# Designing an antibody Fv against ammonia monooxygenase

The target was ammonia monooxygenase from Gammaproteobacteria: MAKVEKLRGNSIKHETFIVECPGCKTLHQIWTTGPVKWSFNGDYERPTFSPSLFVNPDGSNPTVPKCHSFIRNGIWEFLSDCTHELAGQKVPMIEVE

The starting Fv, numbered sequentially along each chain, was: VH: EVQLVESGGGLVQPKGSLKLSCAASGFWFRYFFMNWVRQAPGKGLEWVARIKDKQNGYVTYYADSVKDRFTISRDDSQSMLYLQMNNLKTEDTAMYYCVRIFKEYWGQGTSVTVSS VL: DIQMTQSPASLSASVGETVTITCRASGNINDNLAWFQQKQGKSPQLLVYNADILDDGVPSRFSGSGSGTQYSLKINSLQPEDFGSYYCQHDSNPSLTFGGGTKLEIK

A model of the two together, with the target as the first chain:
Amino acid sequence: MAKVEKLRGNSIKHETFIVECPGCKTLHQIWTTGPVKWSFNGDYERPTFSPSLFVNPDGSNPTVPKCHSFIRNGIWEFLSDCTHELAGQKVPMIEVE
Amino acid sequence: EVQLVESGGGLVQPKGSLKLSCAASGFWFRYFFMNWVRQAPGKGLEWVARIKDKQNGYVTYYADSVKDRFTISRDDSQSMLYLQMNNLKTEDTAMYYCVRIFKEYWGQGTSVTVSS
Amino acid sequence: DIQMTQSPASLSASVGETVTITCRASGNINDNLAWFQQKQGKSPQLLVYNADILDDGVPSRFSGSGSGTQYSLKINSLQPEDFGSYYCQHDSNPSLTFGGGTKLEIK
Repeated sequence: MAKVEKLRGNSIKHETFIVECPGCKTLHQIWTTGPVKWSFNGDYERPTFSPSLFVNPDGSNPTVPKCHSFIRNGIWEFLSDCTHELAGQKVPMIEVE
Repeated sequence: EVQLVESGGGLVQPKGSLKLSCAASGFWFRYFFMNWVRQAPGKGLEWVARIKDKQNGYVTYYADSVKDRFTISRDDSQSMLYLQMNNLKTEDTAMYYCVRIFKEYWGQGTSVTVSS
Repeated sequence: DIQMTQSPASLSASVGETVTITCRASGNINDNLAWFQQKQGKSPQLLVYNADILDDGVPSRFSGSGSGTQYSLKINSLQPEDFGSYYCQHDSNPSLTFGGGTKLEIK
């Protein structure tokens, strides 16, 4: 089963993928084109995105945790500076419903 | 693949009621705003209603033509979207489509006919 | 809300011709415009989004252009499968706004 969805449509200005984060309990967007971008291995079942993802890095958005991670071969690798329950852990990515 | 399957259409008399359903699969339904769009026979497309996701408070919006008669709702645990239509009028006769934004996916539609 | 004025309402053309459909918004929509194709008895299908980005699987003979308030869909080398209706669409959040549609008939 796929673990990412590619977004397209109005309001999507750059090639964008979404993933469900089990730590933040929300979707994260990952851009593969544009001024800030990630590489993607093209594998929807075992995705790898590089470099690391850092959501809310300065804590300025109080509605979400800081989330610092790698996505490698379909596995979340959460770094210890995350502010959610999965800090420092490796967990499988969540499949598309 | 993303799938949206509408049901619950049919023939109903004016001032009657009908509830449409849309079964969603192939995406994380609970994180998406969902819409109903309709198309009267031989006419163009008309937006009917929107419901936001849980993080945005499930806020609802309606076209003026249906406001106070139609209610959009969702059940995220079942990946279902609904449209409760009350006090139906002949001008509500249309094909009704379930629509997701952020790559717009449309269902095949369900037909509603309101006639005496 | 933004209003979308689409023209022409109907259009007849021969296979191999190039046709252009236009959509005018009542205010600047910042390229936030999609084009849909609807064949008889079917639901609309996305062709172009963000004014000029072709959806995956859409033939390259389709192209979108425009900015601000004026947008166009061009079909080069028209094929028999291209007849049907075409709609432009803008998301004005919270509402979706559609052009009036263009019926493309093959002559």

All structures and outcomes here were predicted by computation, and none was measured in an experiment.

## Step 1: H:Lys103 to Phe

H:Lys103 lay against Arg8, and their backbones shared a hydrogen bond (H: and L: mark the binder's heavy and light chains; target residues have no prefix). The calculation favored Phe, and this design became the parent, the basis for further replacements.

The ring packed against Leu7 and Ile12, while L:Asn50 lost its bond to the Gly9 backbone. Trading repulsion between positive charges for hydrophobic contact probably helped.

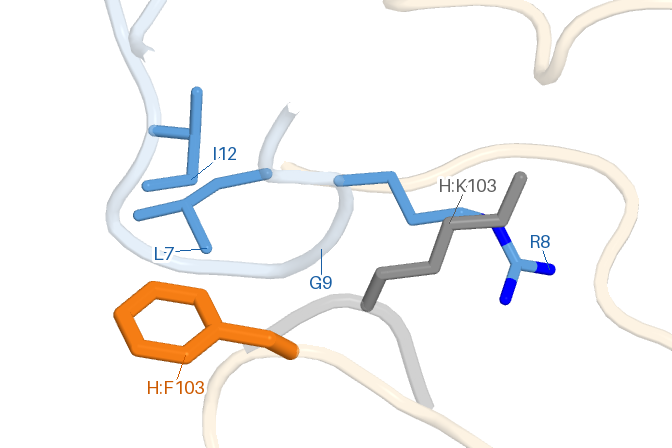
H:Lys103 (gray) to Phe (orange), with target Leu7, Arg8, Gly9 and Ile12 in blue. Only one of the repeated predictions is pictured each time, with dashes for its possible hydrogen bonds; the text counts only contacts that most of the models share.

## Step 2: H:Trp28 to Ala

H:Trp28 covered a broad patch including Ile18, Val19, Leu27 and Val96, and hydrogen-bonded to Glu20 and the Glu95 backbone. Ala was strongly disfavored, and the complex could not be modelled reliably. A methyl group presumably could not replace so much surface.

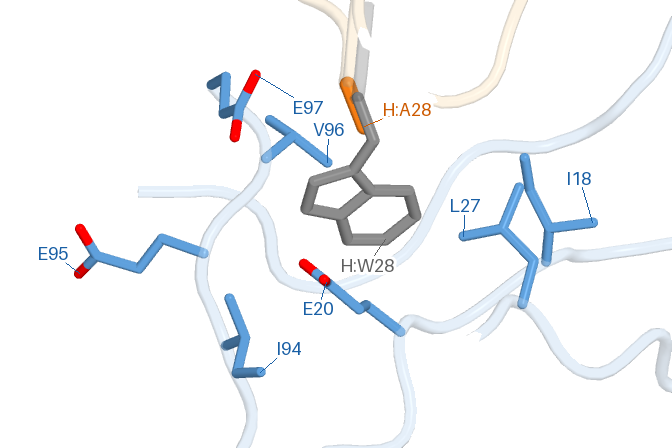
H:Trp28 to Ala, overlaid on the parent's pose near Ile18, Glu20, Leu27 and Glu95.

## Step 3: L:Pro94 to Ser

L:Pro94, in CDR-L3, had no consistent target contact. The calculation strongly disfavored Ser. It made no steady contact either, although L:Asn32 gained packing and a hydrogen bond with Asn10. The contacts did not explain the loss; proline's rigidity may have shaped the loop.

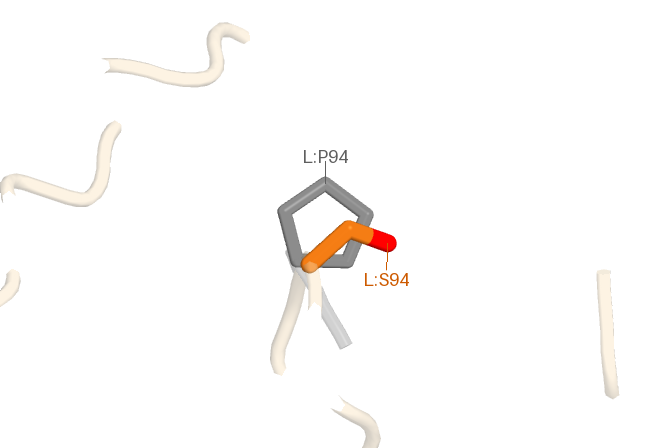
L:Pro94 to Ser, with no target residue nearby.

## Step 4: H:Tyr31 to Leu

H:Tyr31 rested against Glu20, Lys25, Thr26 and Leu27, hydrogen-bonding to Glu20 and the Lys25 backbone. Leu was heavily disfavored and left the binder's placement uncertain. The site seemed to need tyrosine's reach and hydroxyl group.

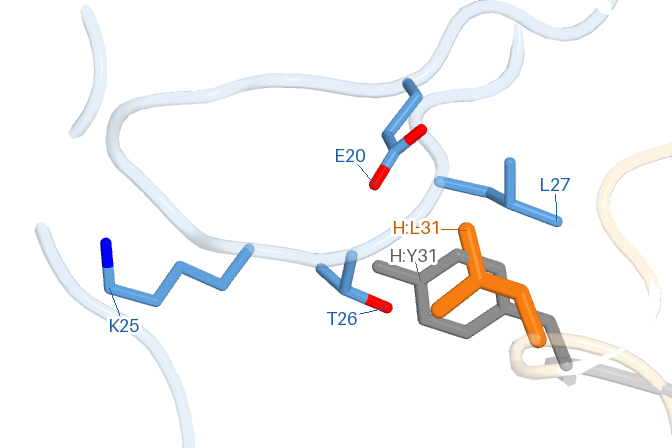
H:Tyr31 to Leu beside Glu20, Lys25, Thr26 and Leu27.

## Step 5: L:Asn32 to Ser

L:Asn32 only brushed Asn10 and Ser11. Its replacement was disfavored by the calculation. Ser grazed Asn10 alone, so shorter reach may have mattered, though such faint contacts were weak evidence.

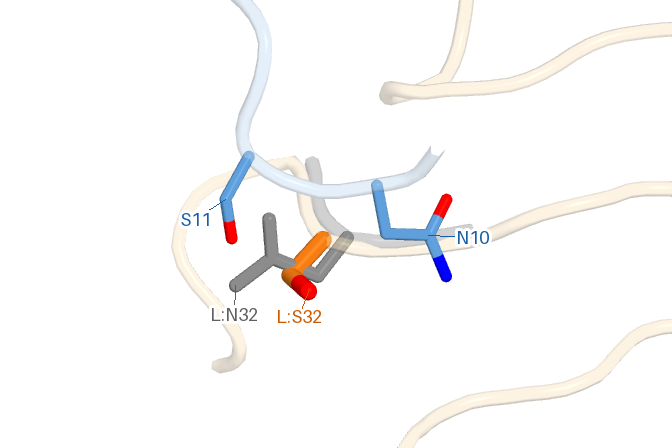
L:Asn32 to Ser near Asn10 and Ser11.

## Step 6: H:Phe102 to Tyr

H:Phe102, in CDR-H3, skimmed the target loop from Arg8 through Ser11. Tyr was favored and joined the parent. It packed against Ile12. No new hydrogen bond appeared, so the hydroxyl may have helped by shifting the ring.

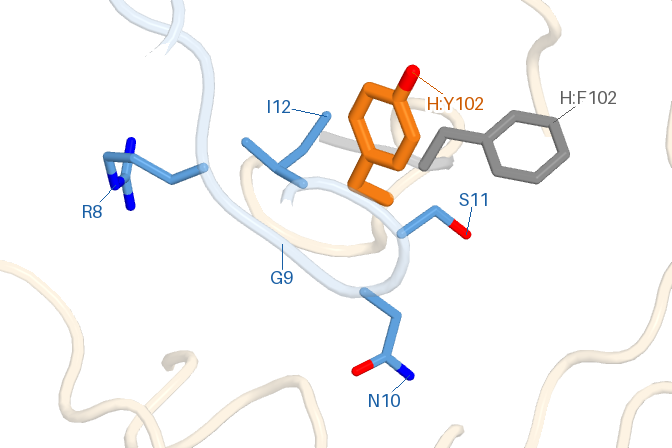
H:Phe102 to Tyr along the loop from Arg8 through Ile12.

## Step 7: L:Tyr49 to Leu

The framework residue L:Tyr49 lay across Arg8, Gly9 and Asn10. The calculation disfavored Leu by a wide margin, and no dependable binding geometry emerged. A flat ring probably fitted this glycine-containing stretch better than a branched side chain.

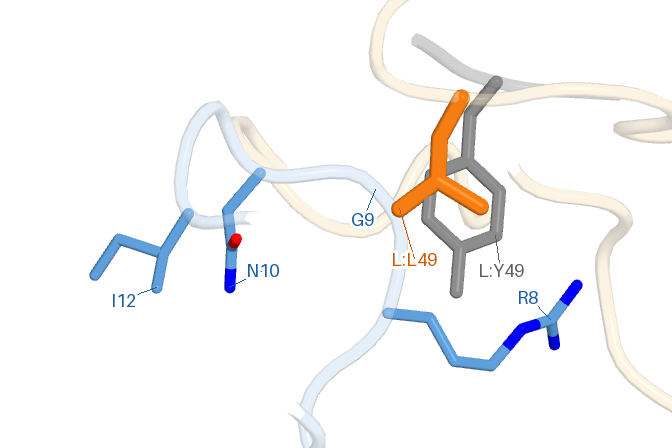
L:Tyr49 to Leu beside Arg8, Gly9 and Asn10.

## Step 8: H:Phe32 to Glu and L:Asn32 to Gln

H:Phe32 contacted Leu7 and Ile18, while L:Asn32 lightly touched Asn10 and Ser11. Together, the replacements were strongly disfavored, leaving no trustworthy model of the complex. A charge against hydrophobic residues was a plausible cause, but neither change was tested alone.

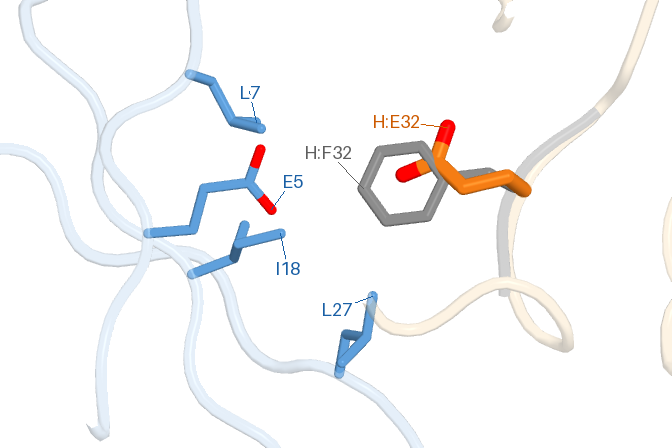
H:Phe32 to Glu among Glu5, Leu7, Ile18 and Leu27.

## Step 9: H:Phe27 to Gln and H:Tyr31 to Leu

H:Phe27 shared a backbone hydrogen bond with Glu97, and H:Tyr31 engaged Glu20 and Lys25 through Leu27. The calculation heavily disfavored the pair and could not place the binder with confidence. H:Leu31 alone had done similar damage, so the effect of H:Gln27 remained unknown.

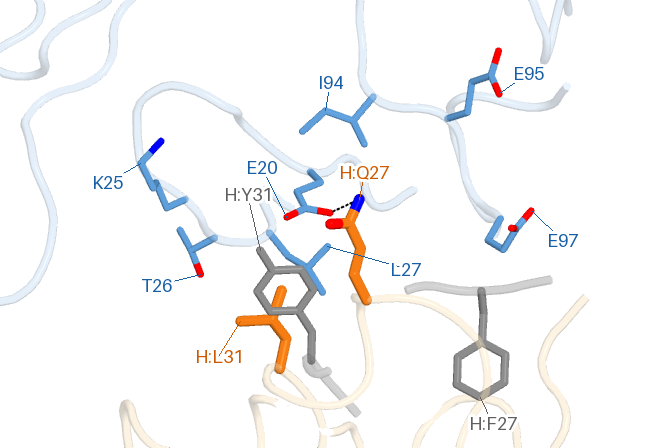
H:Tyr31 to Leu and H:Phe27 to Gln near Glu20, Lys25, Leu27 and Glu97.

## Step 10: L:Leu33 to Gln and L:Gln89 to Ser

Both original residues made glancing contact with Asn10. The combination was disfavored. L:Gln33 still grazed Asn10, L:Ser89 lost steady contact, and H:Glu104 gained packing against Arg8. These small shifts offered no clear explanation; packing within the light chain may have suffered.

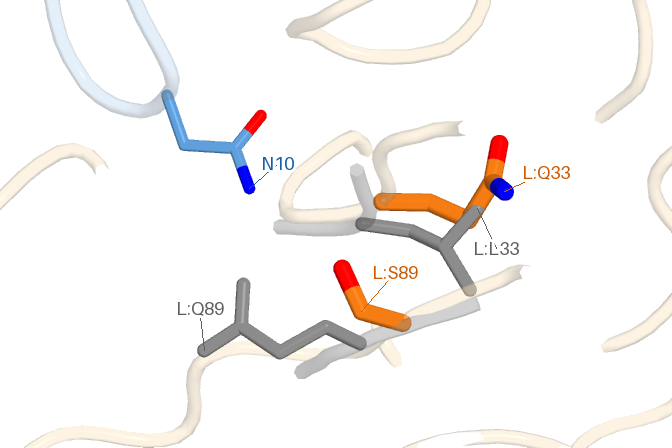
L:Leu33 to Gln and L:Gln89 to Ser near Asn10.

## Step 11: L:Asp56 to Asn

L:Asp56 formed a salt bridge with Lys6 in the parent. Asn was strongly disfavored by the calculation.

The neutral amide hardly reached Lys6, and H:Tyr31 lost its bond to the Lys25 backbone. New packing of H:Phe103 against Ile12, and of H:Tyr105 and L:Leu46 against Arg8, did not compensate. Given the similar sizes of Asp and Asn, the missing charge was the likely cause.

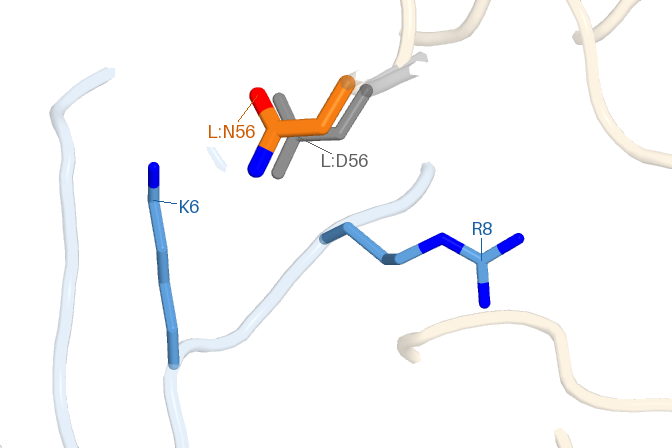
L:Asp56 to Asn beside Lys6 and Arg8.

## Step 12: H:Phe27 to Trp and L:Tyr49 to Leu

H:Phe27 bonded to Glu97 through its backbone, and L:Tyr49 covered Arg8 through Asn10. This pair was sharply disfavored, with no reliable arrangement of the partners. As step 7 suggested, losing the tyrosine could have been enough.

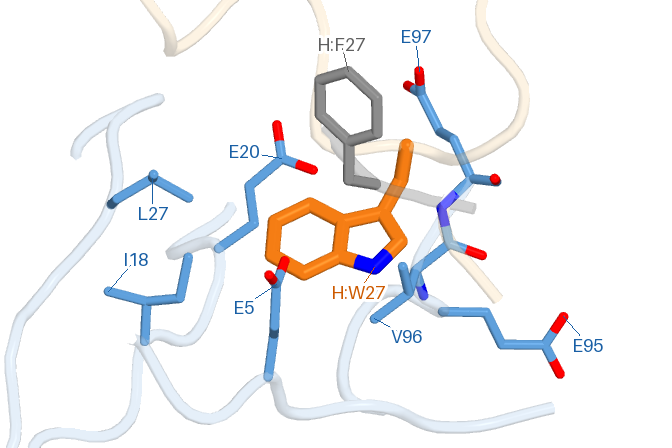
H:Phe27 to Trp, overlaid on the parent's pose near Glu95, Val96 and Glu97.

## Step 13: H:Gly57 to Asn and H:Ile101 to Gln

Neither H:Gly57 in CDR-H2 nor H:Ile101 in CDR-H3 touched the target consistently. The calculation favored the pair, and both entered the parent. The new residues also lacked steady contacts, so the gain may have come indirectly, through loop conformation.

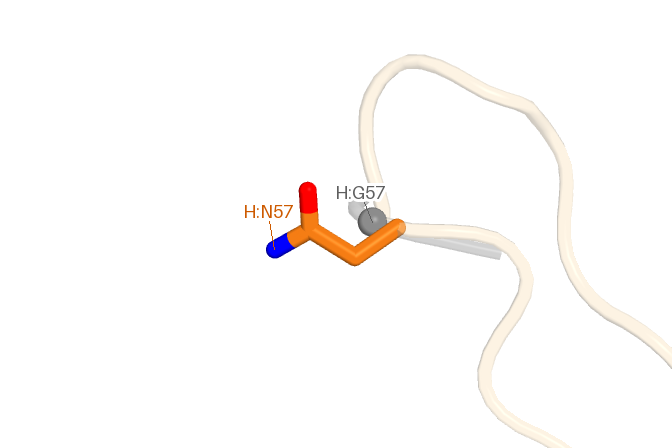
H:Gly57 to Asn, with no target residue in range.

## Step 14: L:Asn93 to Asp

L:Asn93, in CDR-L3, had no lasting target contact. The calculation was essentially indifferent to Asp, and the parent was kept. The added charge found no target partner, which probably explained its small effect.

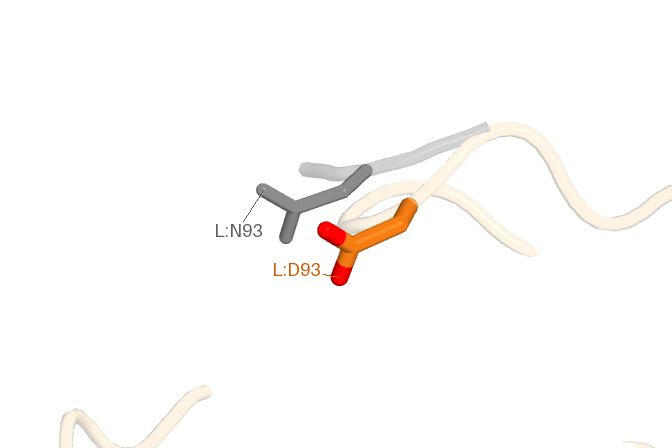
L:Asn93 to Asp, with no target residue close by.

## Step 15: H:Gly26 to Glu and H:Tyr31 to Asn

H:Gly26 shared a backbone hydrogen bond with Glu97, while H:Tyr31 bridged Glu20 and the strand from Lys25 through Leu27. The double replacement was disfavored.

H:Glu26 preserved the backbone bond, but H:Asn31 kept only the Leu27 packing. Losing tyrosine's hydrogen bonds probably hurt, although the new charge near Glu97 could also have contributed.

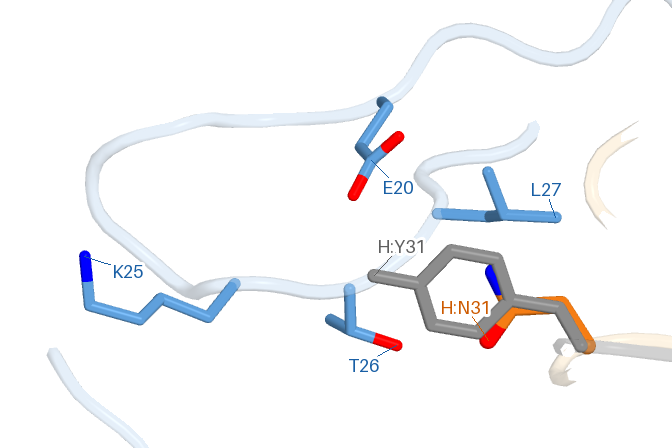
H:Tyr31 to Asn facing Glu20, Lys25, Thr26 and Leu27.

## Step 16: L:Asn30 to Asp

L:Asn30 just reached Lys13. Asp was neither favored nor disfavored, leaving the parent unchanged. It formed no steady contact, so the opposite charges apparently were not positioned to pair.

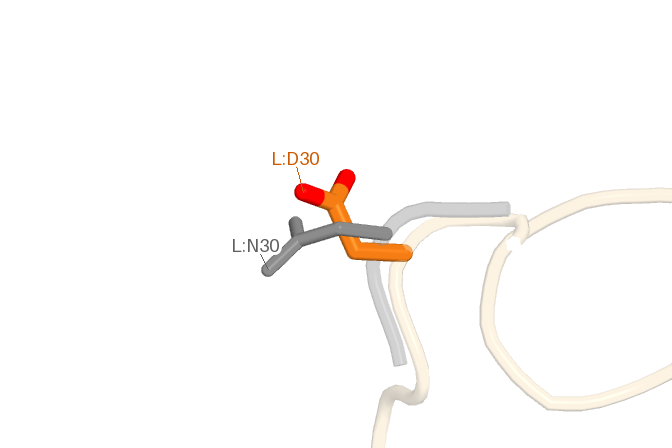
L:Asn30 to Asp, with no target residue near enough to show.

## Step 17: L:Tyr49 to Lys

L:Tyr49 still rested on Arg8, Gly9 and Asn10. The calculation disfavored Lys.

It retained Gly9 and Asn10 but lost Arg8. H:Tyr102 moved from Ile12 onto Gly9 and Ser11, and H:Tyr31 gained packing against Lys25. Hydrogen bonds from H:Tyr105 to Arg8 and from L:Asn50 to the Ser11 backbone disappeared. As with Leu, the missing ring probably mattered, and Lys may also have repelled Arg8.

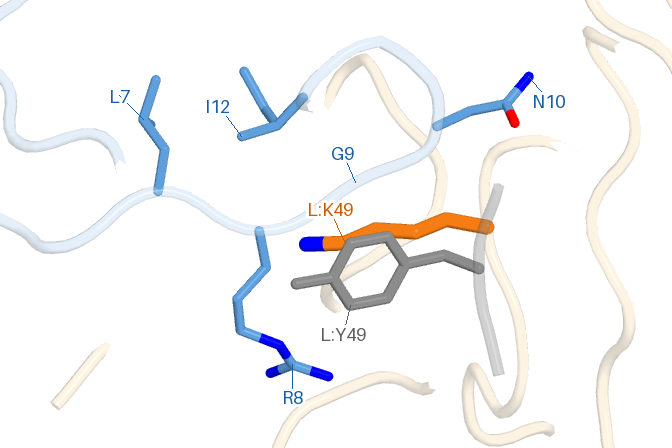
L:Tyr49 to Lys near Arg8, Gly9, Asn10 and Ile12.

## Step 18: H:Phe33 to Trp and H:Asn57 to Gly

Neither H:Phe33 nor H:Asn57 had a steady target contact. The calculation rated the variant about level with the parent, which was retained.

Neither replacement engaged the target, though H:Tyr102 gained packing against Leu7 and L:Asn32 hydrogen-bonded to Lys13. Tolerance of the restored glycine hinted that H:Gln101 mattered more in step 13, but H:Trp33 could have masked a loss.

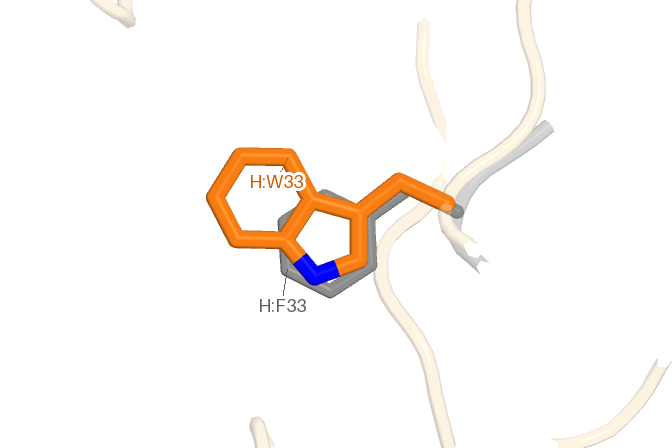
H:Phe33 to Trp, with no target residue in the vicinity.

## The final design

The best design came from step 13 and was strongly favored over the start. It carried H:Gly57 to Asn, H:Ile101 to Gln, H:Phe102 to Tyr and H:Lys103 to Phe.

Its sequence was: VH: EVQLVESGGGLVQPKGSLKLSCAASGFWFRYFFMNWVRQAPGKGLEWVARIKDKQNNYVTYYADSVKDRFTISRDDSQSMLYLQMNNLKTEDTAMYYCVRQYFEYWGQGTSVTVSS VL: DIQMTQSPASLSASVGETVTITCRASGNINDNLAWFQQKQGKSPQLLVYNADILDDGVPSRFSGSGSGTQYSLKINSLQPEDFGSYYCQHDSNPSLTFGGGTKLEIK

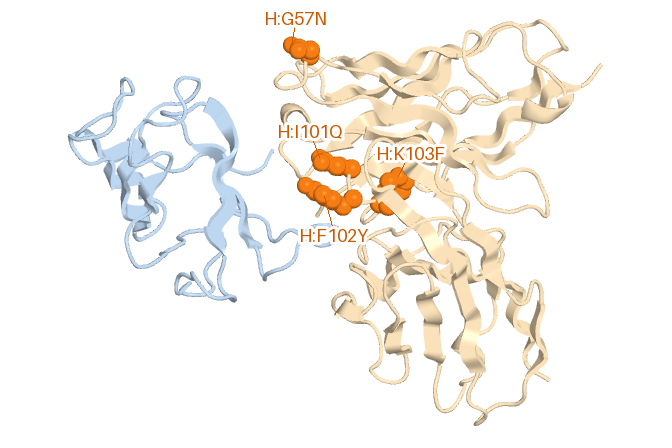
The final complex, with the target pale blue, the binder pale orange and side chains changed from the start as orange spheres.

## What this target wants from a binder

The predictions favored aromatic residues in CDR-H1: H:Trp28 across the strands and C-terminal tail, H:Tyr31 bonding to Glu20 and the Lys25 backbone, and probably H:Phe32 against Leu7 and Ile18.

Along the target's N-terminal loop, they favored a ring at L:Tyr49, a negative charge at L:Asp56 facing Lys6, and H:Tyr102 against Ile12. H:Phe103 was preferred to Lys, perhaps mainly for removing a positive charge near Arg8, since its own packing did not persist in the final model. Other modelled salt bridges, never probed by replacement, joined H:Arg30 with Glu20 and Glu97, H:Arg100 with Glu5, and L:Asp55 with Arg8.

The predictions argued against removing the aromatic anchors, neutralizing L:Asp56 or placing lysine beside Arg8. They also favored keeping L:Pro94 and L:Asn32 over Ser, so having little target contact did not make a position safe to change.